Edits to a nanobody against a Microseira wollei tetratricopeptide repeat protein

The surface covered by the binder, a nanobody, was a largely helical face of a tetratricopeptide repeat protein from Microseira wollei, where small hydrophobic side chains lay among amides and acids. Every structure and outcome described here was computed, and none was measured.

Target sequence: MKKSQKSKGKKEINVGGSSVQSLLKKAVEQHESGKLYPAETLYKQVVKIQPNHLNANVALAEILQAENKLDEAIEAYKKVLKLQPNNQIAVVALNNLGNAFKEKGKLDEAVEYYQQALKIKPDADVYNNLATTLS

Starting nanobody: QVQLVESGGGLVQPGGSLRLSCAASRSILLNLYSGWYRQAPGKERESVASHRLFGSTNYADSVKGRFTISRDNAKNTVYLQMNSLKPEDTAVYYCTTRGGRGDPPSWGQGTQVTVSS

Residues are numbered sequentially along each chain, not by an antibody scheme. Each mutant was made from and compared with the baseline, the best design up to that point, beginning with the starting nanobody.

1. Changing serine 27 to phenylalanine and leucine 30 to glycine, both in CDR1, was predicted to be strongly deleterious. Ser27 had hydrogen-bonded to target Asp123, and Leu30 had rested against target Val92, Asn95 and Val126. The mutant, which could not be placed reliably, lacked both the hydroxyl and the hydrophobic side chain, and either loss may have mattered.

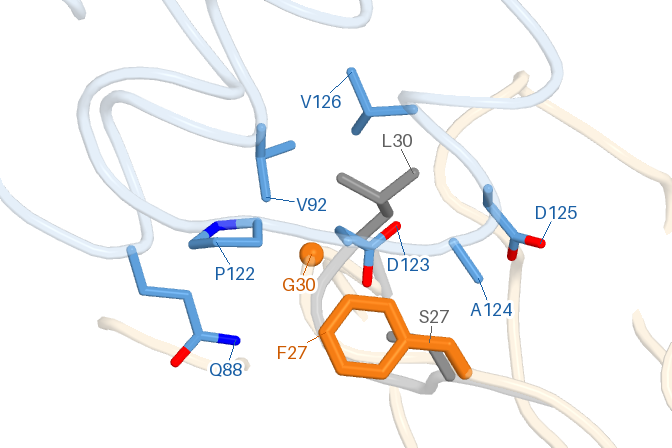
Serine 27 to phenylalanine and leucine 30 to glycine, overlaid on the baseline pose near target Val92, Asp123 and Val126, with old side chains gray, new ones orange and target residues blue. Dashes in these pictures mark polar contacts in a single prediction; the text follows the consensus of the predictions, so the two can differ.

2. With asparagine 58 to methionine in CDR2 and glycine 99 to arginine in CDR3, computed binding went down sharply. The original residues had only grazed target Val28 and Glu62, respectively. Such marginal contacts did not explain why no dependable binding mode emerged.

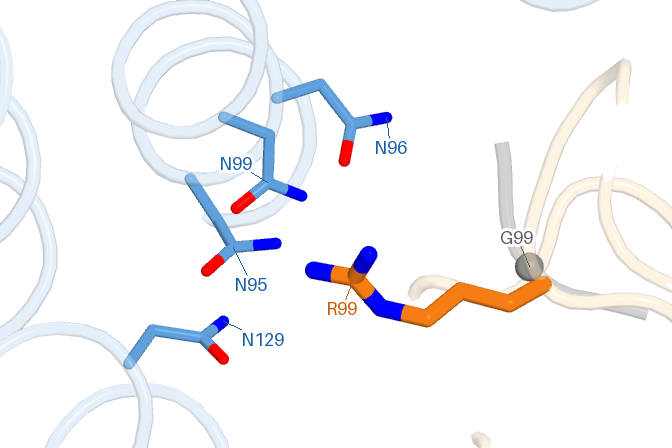
Glycine 99 to arginine, overlaid on the baseline pose near target Asn95, Asn96 and Asn99.

3. The CDR3 pair glycine 100 to valine and arginine 101 to asparagine was disfavored by the calculation. The Gly100 backbone had hydrogen-bonded to target Tyr77 and Asn96, while Arg101 lay against target Asn99. The mutant's position was uncertain. A branched valine may have hindered the backbone's close approach, although it was not tested alone.

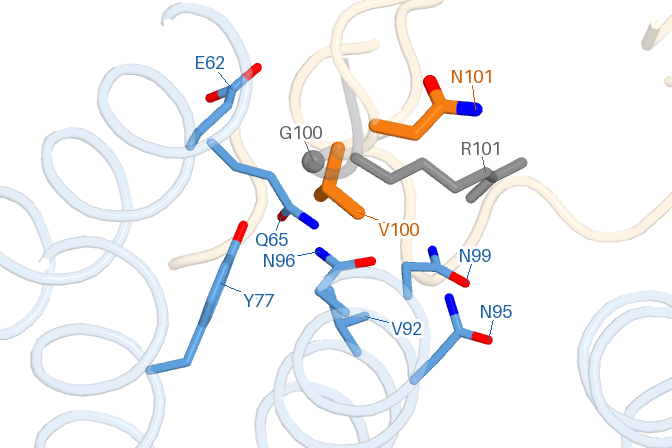
Glycine 100 to valine and arginine 101 to asparagine, overlaid on the baseline pose near target Tyr77, Asn96 and Asn99.

4. Serine 50 to asparagine in CDR2, together with arginine 101 to leucine, was predicted to be highly damaging. Ser50 had hydrogen-bonded to target Glu32, and Arg101 had met target Asn99. Asparagine can also donate a hydrogen bond, but with a different reach, and no credible complex showed whether it did.

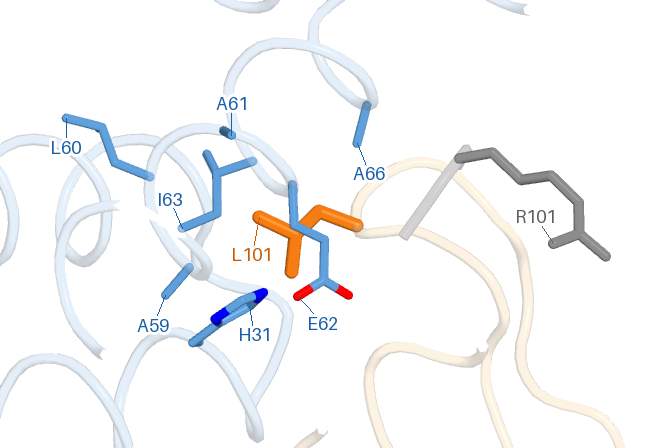
Arginine 101 to leucine, overlaid on the baseline pose near target Ala59, Glu62 and Ala66.

5. The mutant with leucine 30 to isoleucine and, in CDR2, glycine 55 to asparagine was less likely to bind, by the model. Its placement was unresolved. Gly55 had had no consistent partner, whereas Leu30 had touched target Val92, Asn95 and Val126. Isoleucine is similarly hydrophobic but branches nearer the backbone, which may have altered the fit.

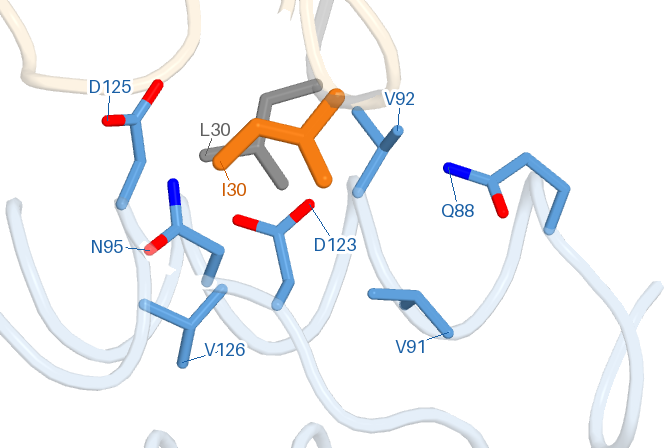
Leucine 30 to isoleucine, with target Val92, Asn95 and Val126.

6. Leucine 30 to lysine, made alone, sent computed binding far down and left no trustworthy pose. Leucine's neighbors had included target Val92 and Val126, and a charge probably suited that nonpolar patch poorly, despite the target aspartates nearby.

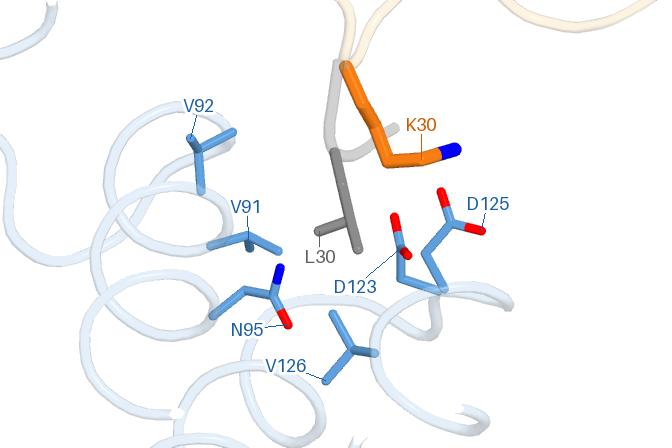
Leucine 30 to lysine, with target Val92, Asp123, Asp125 and Val126.

7. Phenylalanine 54 to serine in CDR2, combined with arginine 101 to leucine, was heavily disfavored by the calculation. The Phe54 ring had leaned on target Ile89, a hydrophobic contact that serine could hardly replace, and Arg101 had reached target Asn99. The complex was too uncertain to apportion the loss.

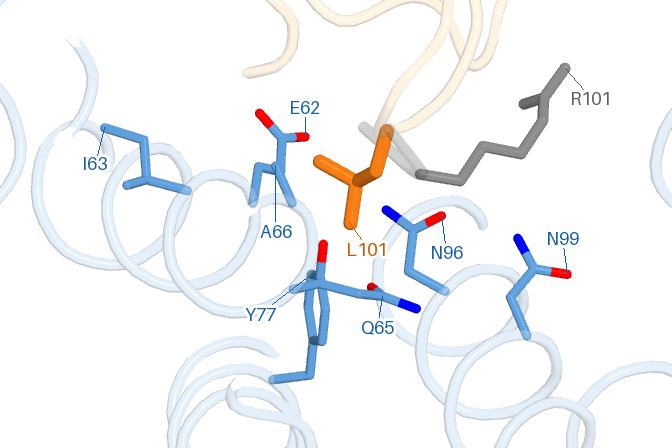
Arginine 101 to leucine, with target Glu62, Gln65, Ala66 and Asn99.

8. Phenylalanine 54 to tyrosine with arginine 101 to proline was predicted to be beneficial, and both edits entered the baseline. Binder residue 54 moved from target Ile89 to target Asn55 and Val58, making a backbone hydrogen bond with Asn55. Pro101 gave up target Asn99 and settled against target Glu62, Gln65, Ala66 and Asn96. Its compact ring may have fitted these helices and stiffened CDR3, but the gain belonged to the pair.

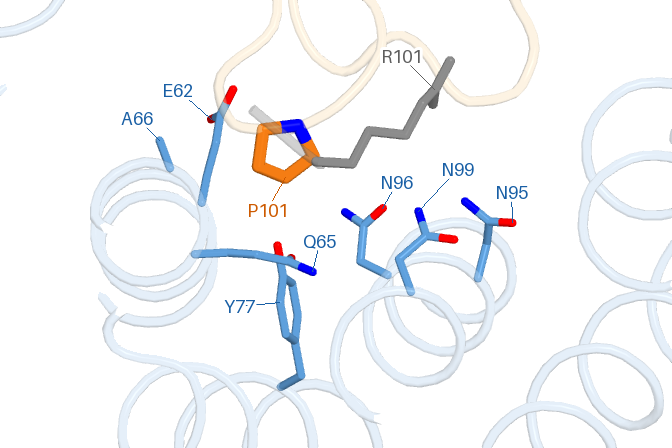
Arginine 101 to proline, with target Glu62, Gln65, Ala66 and Asn96.

9. Serine 27 to arginine plus arginine 52 to tyrosine in CDR2 made binding much less likely, by the model, with no settled orientation. Ser27 had hydrogen-bonded to target Asp123. Arg52, initially paired with target Glu62, formed a salt bridge with target Glu32 in this baseline. Tyrosine could not supply that charge, a plausible part of the loss.

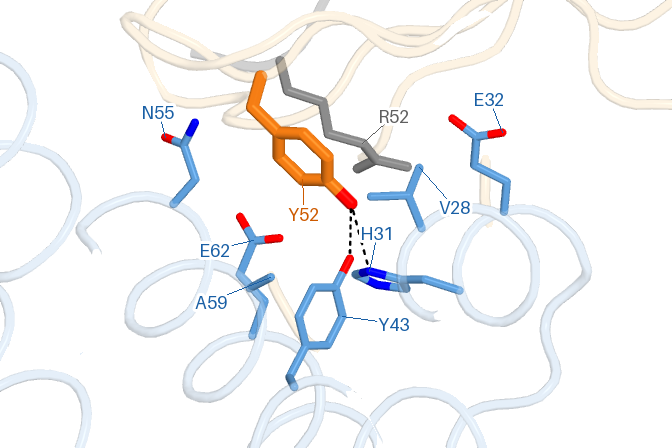
Arginine 52 to tyrosine, with target His31, Glu32 and Glu62.

10. Leucine 30 to isoleucine and leucine 32 to glycine were together predicted to be severely deleterious. These CDR1 leucines had flanked target Val92, with Leu30 also touching target Asn95 and Val126, and Leu32 target Glu62. Reshaping one and removing the other probably uncovered the valine, though no reliable structure confirmed this.

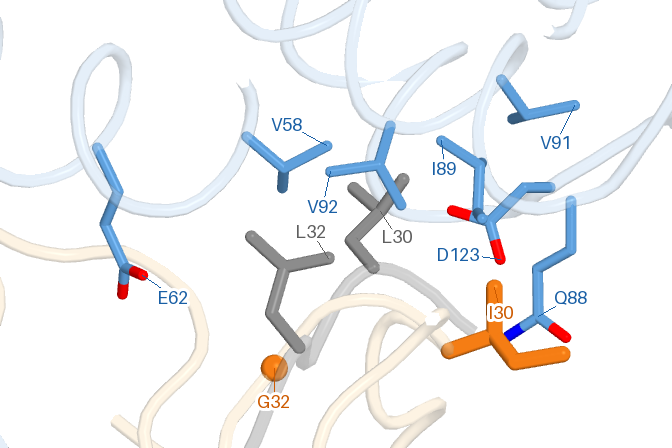
Leucine 30 to isoleucine and leucine 32 to glycine, overlaid on the baseline pose near target Val58, Glu62 and Val92.

11. Leucine 29 to tyrosine in CDR1 was predicted to be advantageous and was carried forward. Tyr29 kept the backbone hydrogen bond to target Gln88 and the contacts with target Gln88 and Lys121, while exchanging target Asp123 for Val91. The ring apparently gained by covering nonpolar surface in place of an acid.

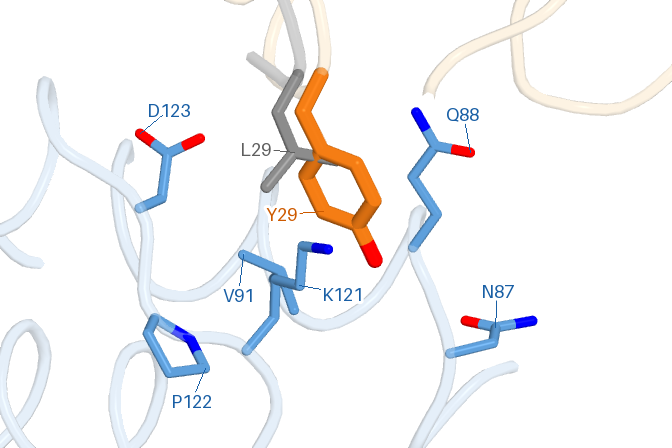
Leucine 29 to tyrosine, with target Gln88, Val91, Lys121 and Asp123.

12. After leucine 30 to isoleucine and proline 101 to arginine, computed binding went down. Leu30 had contacted target Val92, Asn95, Asp123 and Val126, but Ile30 reached only Asp125 and Val126. Arg101 merely brushed target Asn99, abandoning proline's site at Glu62, Gln65, Ala66 and Asn96. Binder Tyr54 also stopped resting against target Asn55. New links from binder Arg52 to target His31 and Glu62 evidently did not compensate.

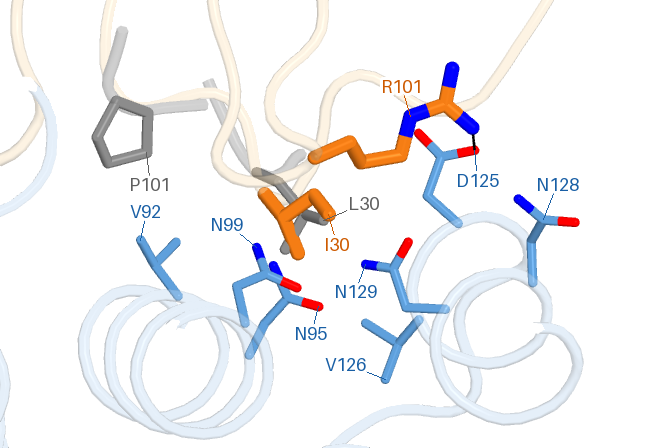
Leucine 30 to isoleucine and proline 101 to arginine, with target Val92, Asn99, Asp125 and Val126.

13. The single edit leucine 30 to histidine was strongly disfavored by the calculation, which could not seat the mutant with confidence. A flat, polar ring was presumably a poor substitute for an aliphatic side chain between target Val92 and Val126.

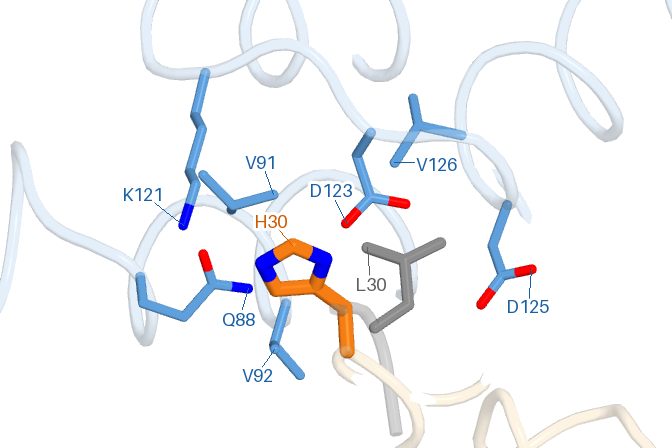
Leucine 30 to histidine, with target Val92, Asp123 and Val126.

14. Returning tyrosine 29 to leucine while changing proline 101 to lysine was predicted to be very damaging, and the binding mode became indeterminate. Tyr29 had covered target Gln88, Val91 and Lys121, and Pro101 target Glu62, Gln65, Ala66 and Asn96. This sequence differed from mutant 8 only at position 101, implicating the loss of proline for a long, flexible lysine, even with a glutamate close by.

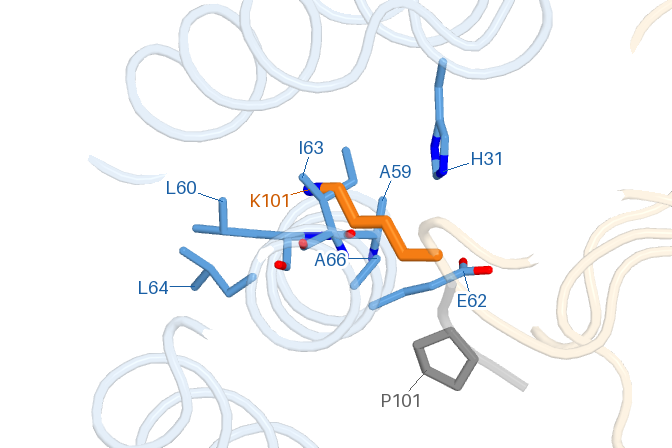
Proline 101 to lysine, overlaid on the baseline pose near target Glu62, Ile63 and Ala66.

15. Tyrosine 29 to tryptophan with asparagine 58 to tyrosine was predicted to be deleterious. Trp29 kept tyrosine's partners, and Tyr58 lay against target Val28 and Glu32, where asparagine had scarcely reached Val28. Binder Tyr33 and Ser47 gained hydrogen bonds to target Glu32, and Arg52 to target His31. However, binder Leu30 lost target Asn95, Pro101 lost Ala66, and framework Asn73 lost its hydrogen bond to Gln88. The larger rings may have shifted the binder at the expense of existing contacts.

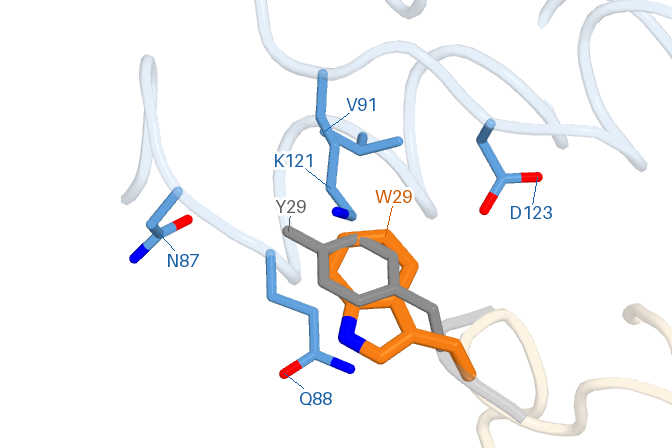
Tyrosine 29 to tryptophan, with target Gln88, Val91 and Lys121.

16. With leucine 30 to serine as its only edit, the nanobody was far less likely to bind, by the model. No convincing complex was found. Serine was probably too short and polar to span target Val92, Asn95, Asp123 and Val126 as leucine had.

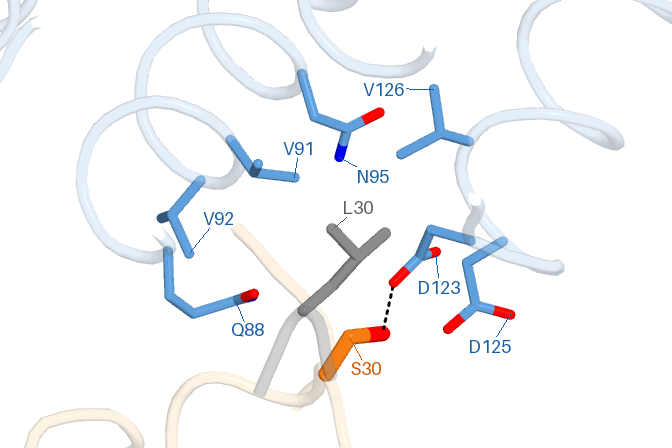
Leucine 30 to serine, with target Val92, Asn95 and Val126.

17. Computed binding went down steeply for leucine 30 to glutamine with asparagine 58 to tyrosine, and the pose was undefined. Glutamine replaced the hydrophobic contact at target Val92 and Val126 with an amide, while Asn58 had only skimmed target Val28. Tyr58 had allowed a defined complex in mutant 15, so glutamine was the likelier cause.

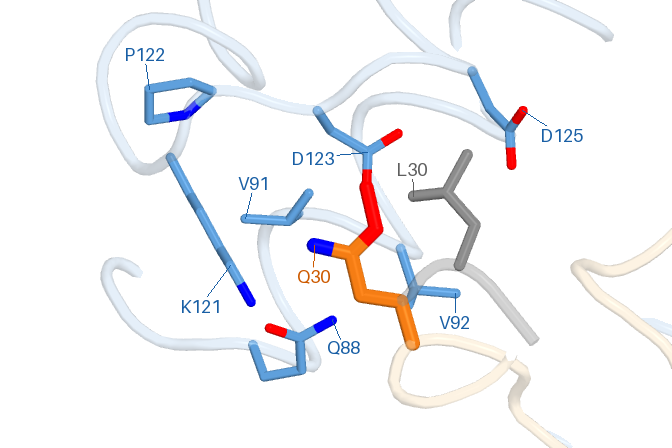
Leucine 30 to glutamine, with target Val91, Val92 and Asp123.

18. Glycine 55 to leucine and asparagine 58 to arginine were favored by the calculation and retained. Where glycine had lacked a stable partner, binder Leu55 nestled against target Leu54, Asn55, Val58 and Ile89. Binder Arg58 replaced a faint contact at target Val28 with a salt bridge to Glu32. Binder Arg52 switched its salt bridge from target Glu32 to Glu62 and met Ala59, so each acid had its own arginine. Binder Leu32 lost target Glu62, and Leu53 lost target Ile89. Hydrophobic burial and charge pairing may both have contributed.

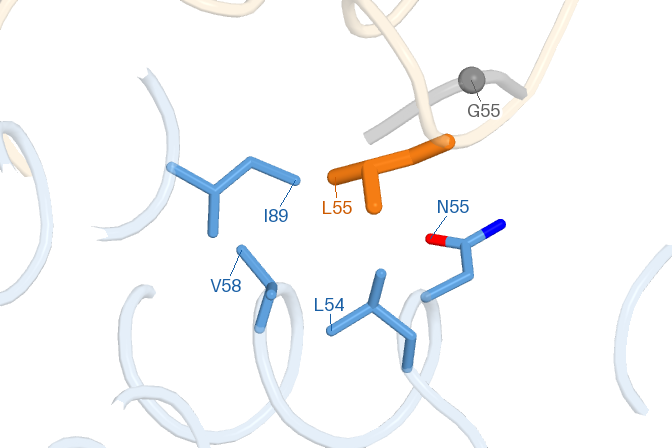
Glycine 55 to leucine, with target Leu54, Asn55, Val58 and Ile89.

Mutant 18 was the best design overall, with a confidently modelled interface and much better predicted binding than the start. It carried Tyr29, Tyr54, Leu55, Arg58 and Pro101, accumulated from mutants 8, 11 and 18.

Final nanobody: QVQLVESGGGLVQPGGSLRLSCAASRSIYLNLYSGWYRQAPGKERESVASHRLYLSTRYADSVKGRFTISRDNAKNTVYLQMNSLKPEDTAVYYCTTRGGPGDPPSWGQGTQVTVSS

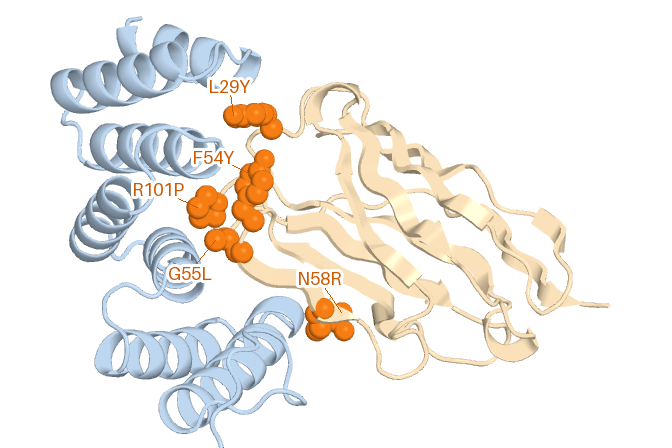
The final complex, with the target pale blue, the binder pale orange and side chains that differ from the start as orange spheres.

For this target, the predictions favored hydrophobic cover of the exposed valines and isoleucine, bordered by partners for the acids. The clearest preferences were in CDR1: leucine at binder position 30, against target Val92 and Val126, and tyrosine over leucine at 29, against target Gln88, Val91 and Lys121. With less direct support, they favored binder Leu32 at target Val92, Tyr54 at Gln88 and Ile89, and Leu55 in the patch around Leu54, Val58 and Ile89. A compact proline at binder position 101 suited the surface at target Glu62, Gln65, Ala66 and Asn96.

Among polar contacts, the favored design paired binder Arg26, Arg52 and Arg58 with target Asp125, Glu62 and Glu32, respectively, and kept binder Ser27 and Ser50 hydrogen-bonded to target Asp123 and Glu32. The predictions argued against polar or charged residues at binder position 30 and lysine at 101. Isoleucine at 30, small residues at 32 or 54, and bulky ones at 27 or 100 also fared poorly, although only alongside other edits.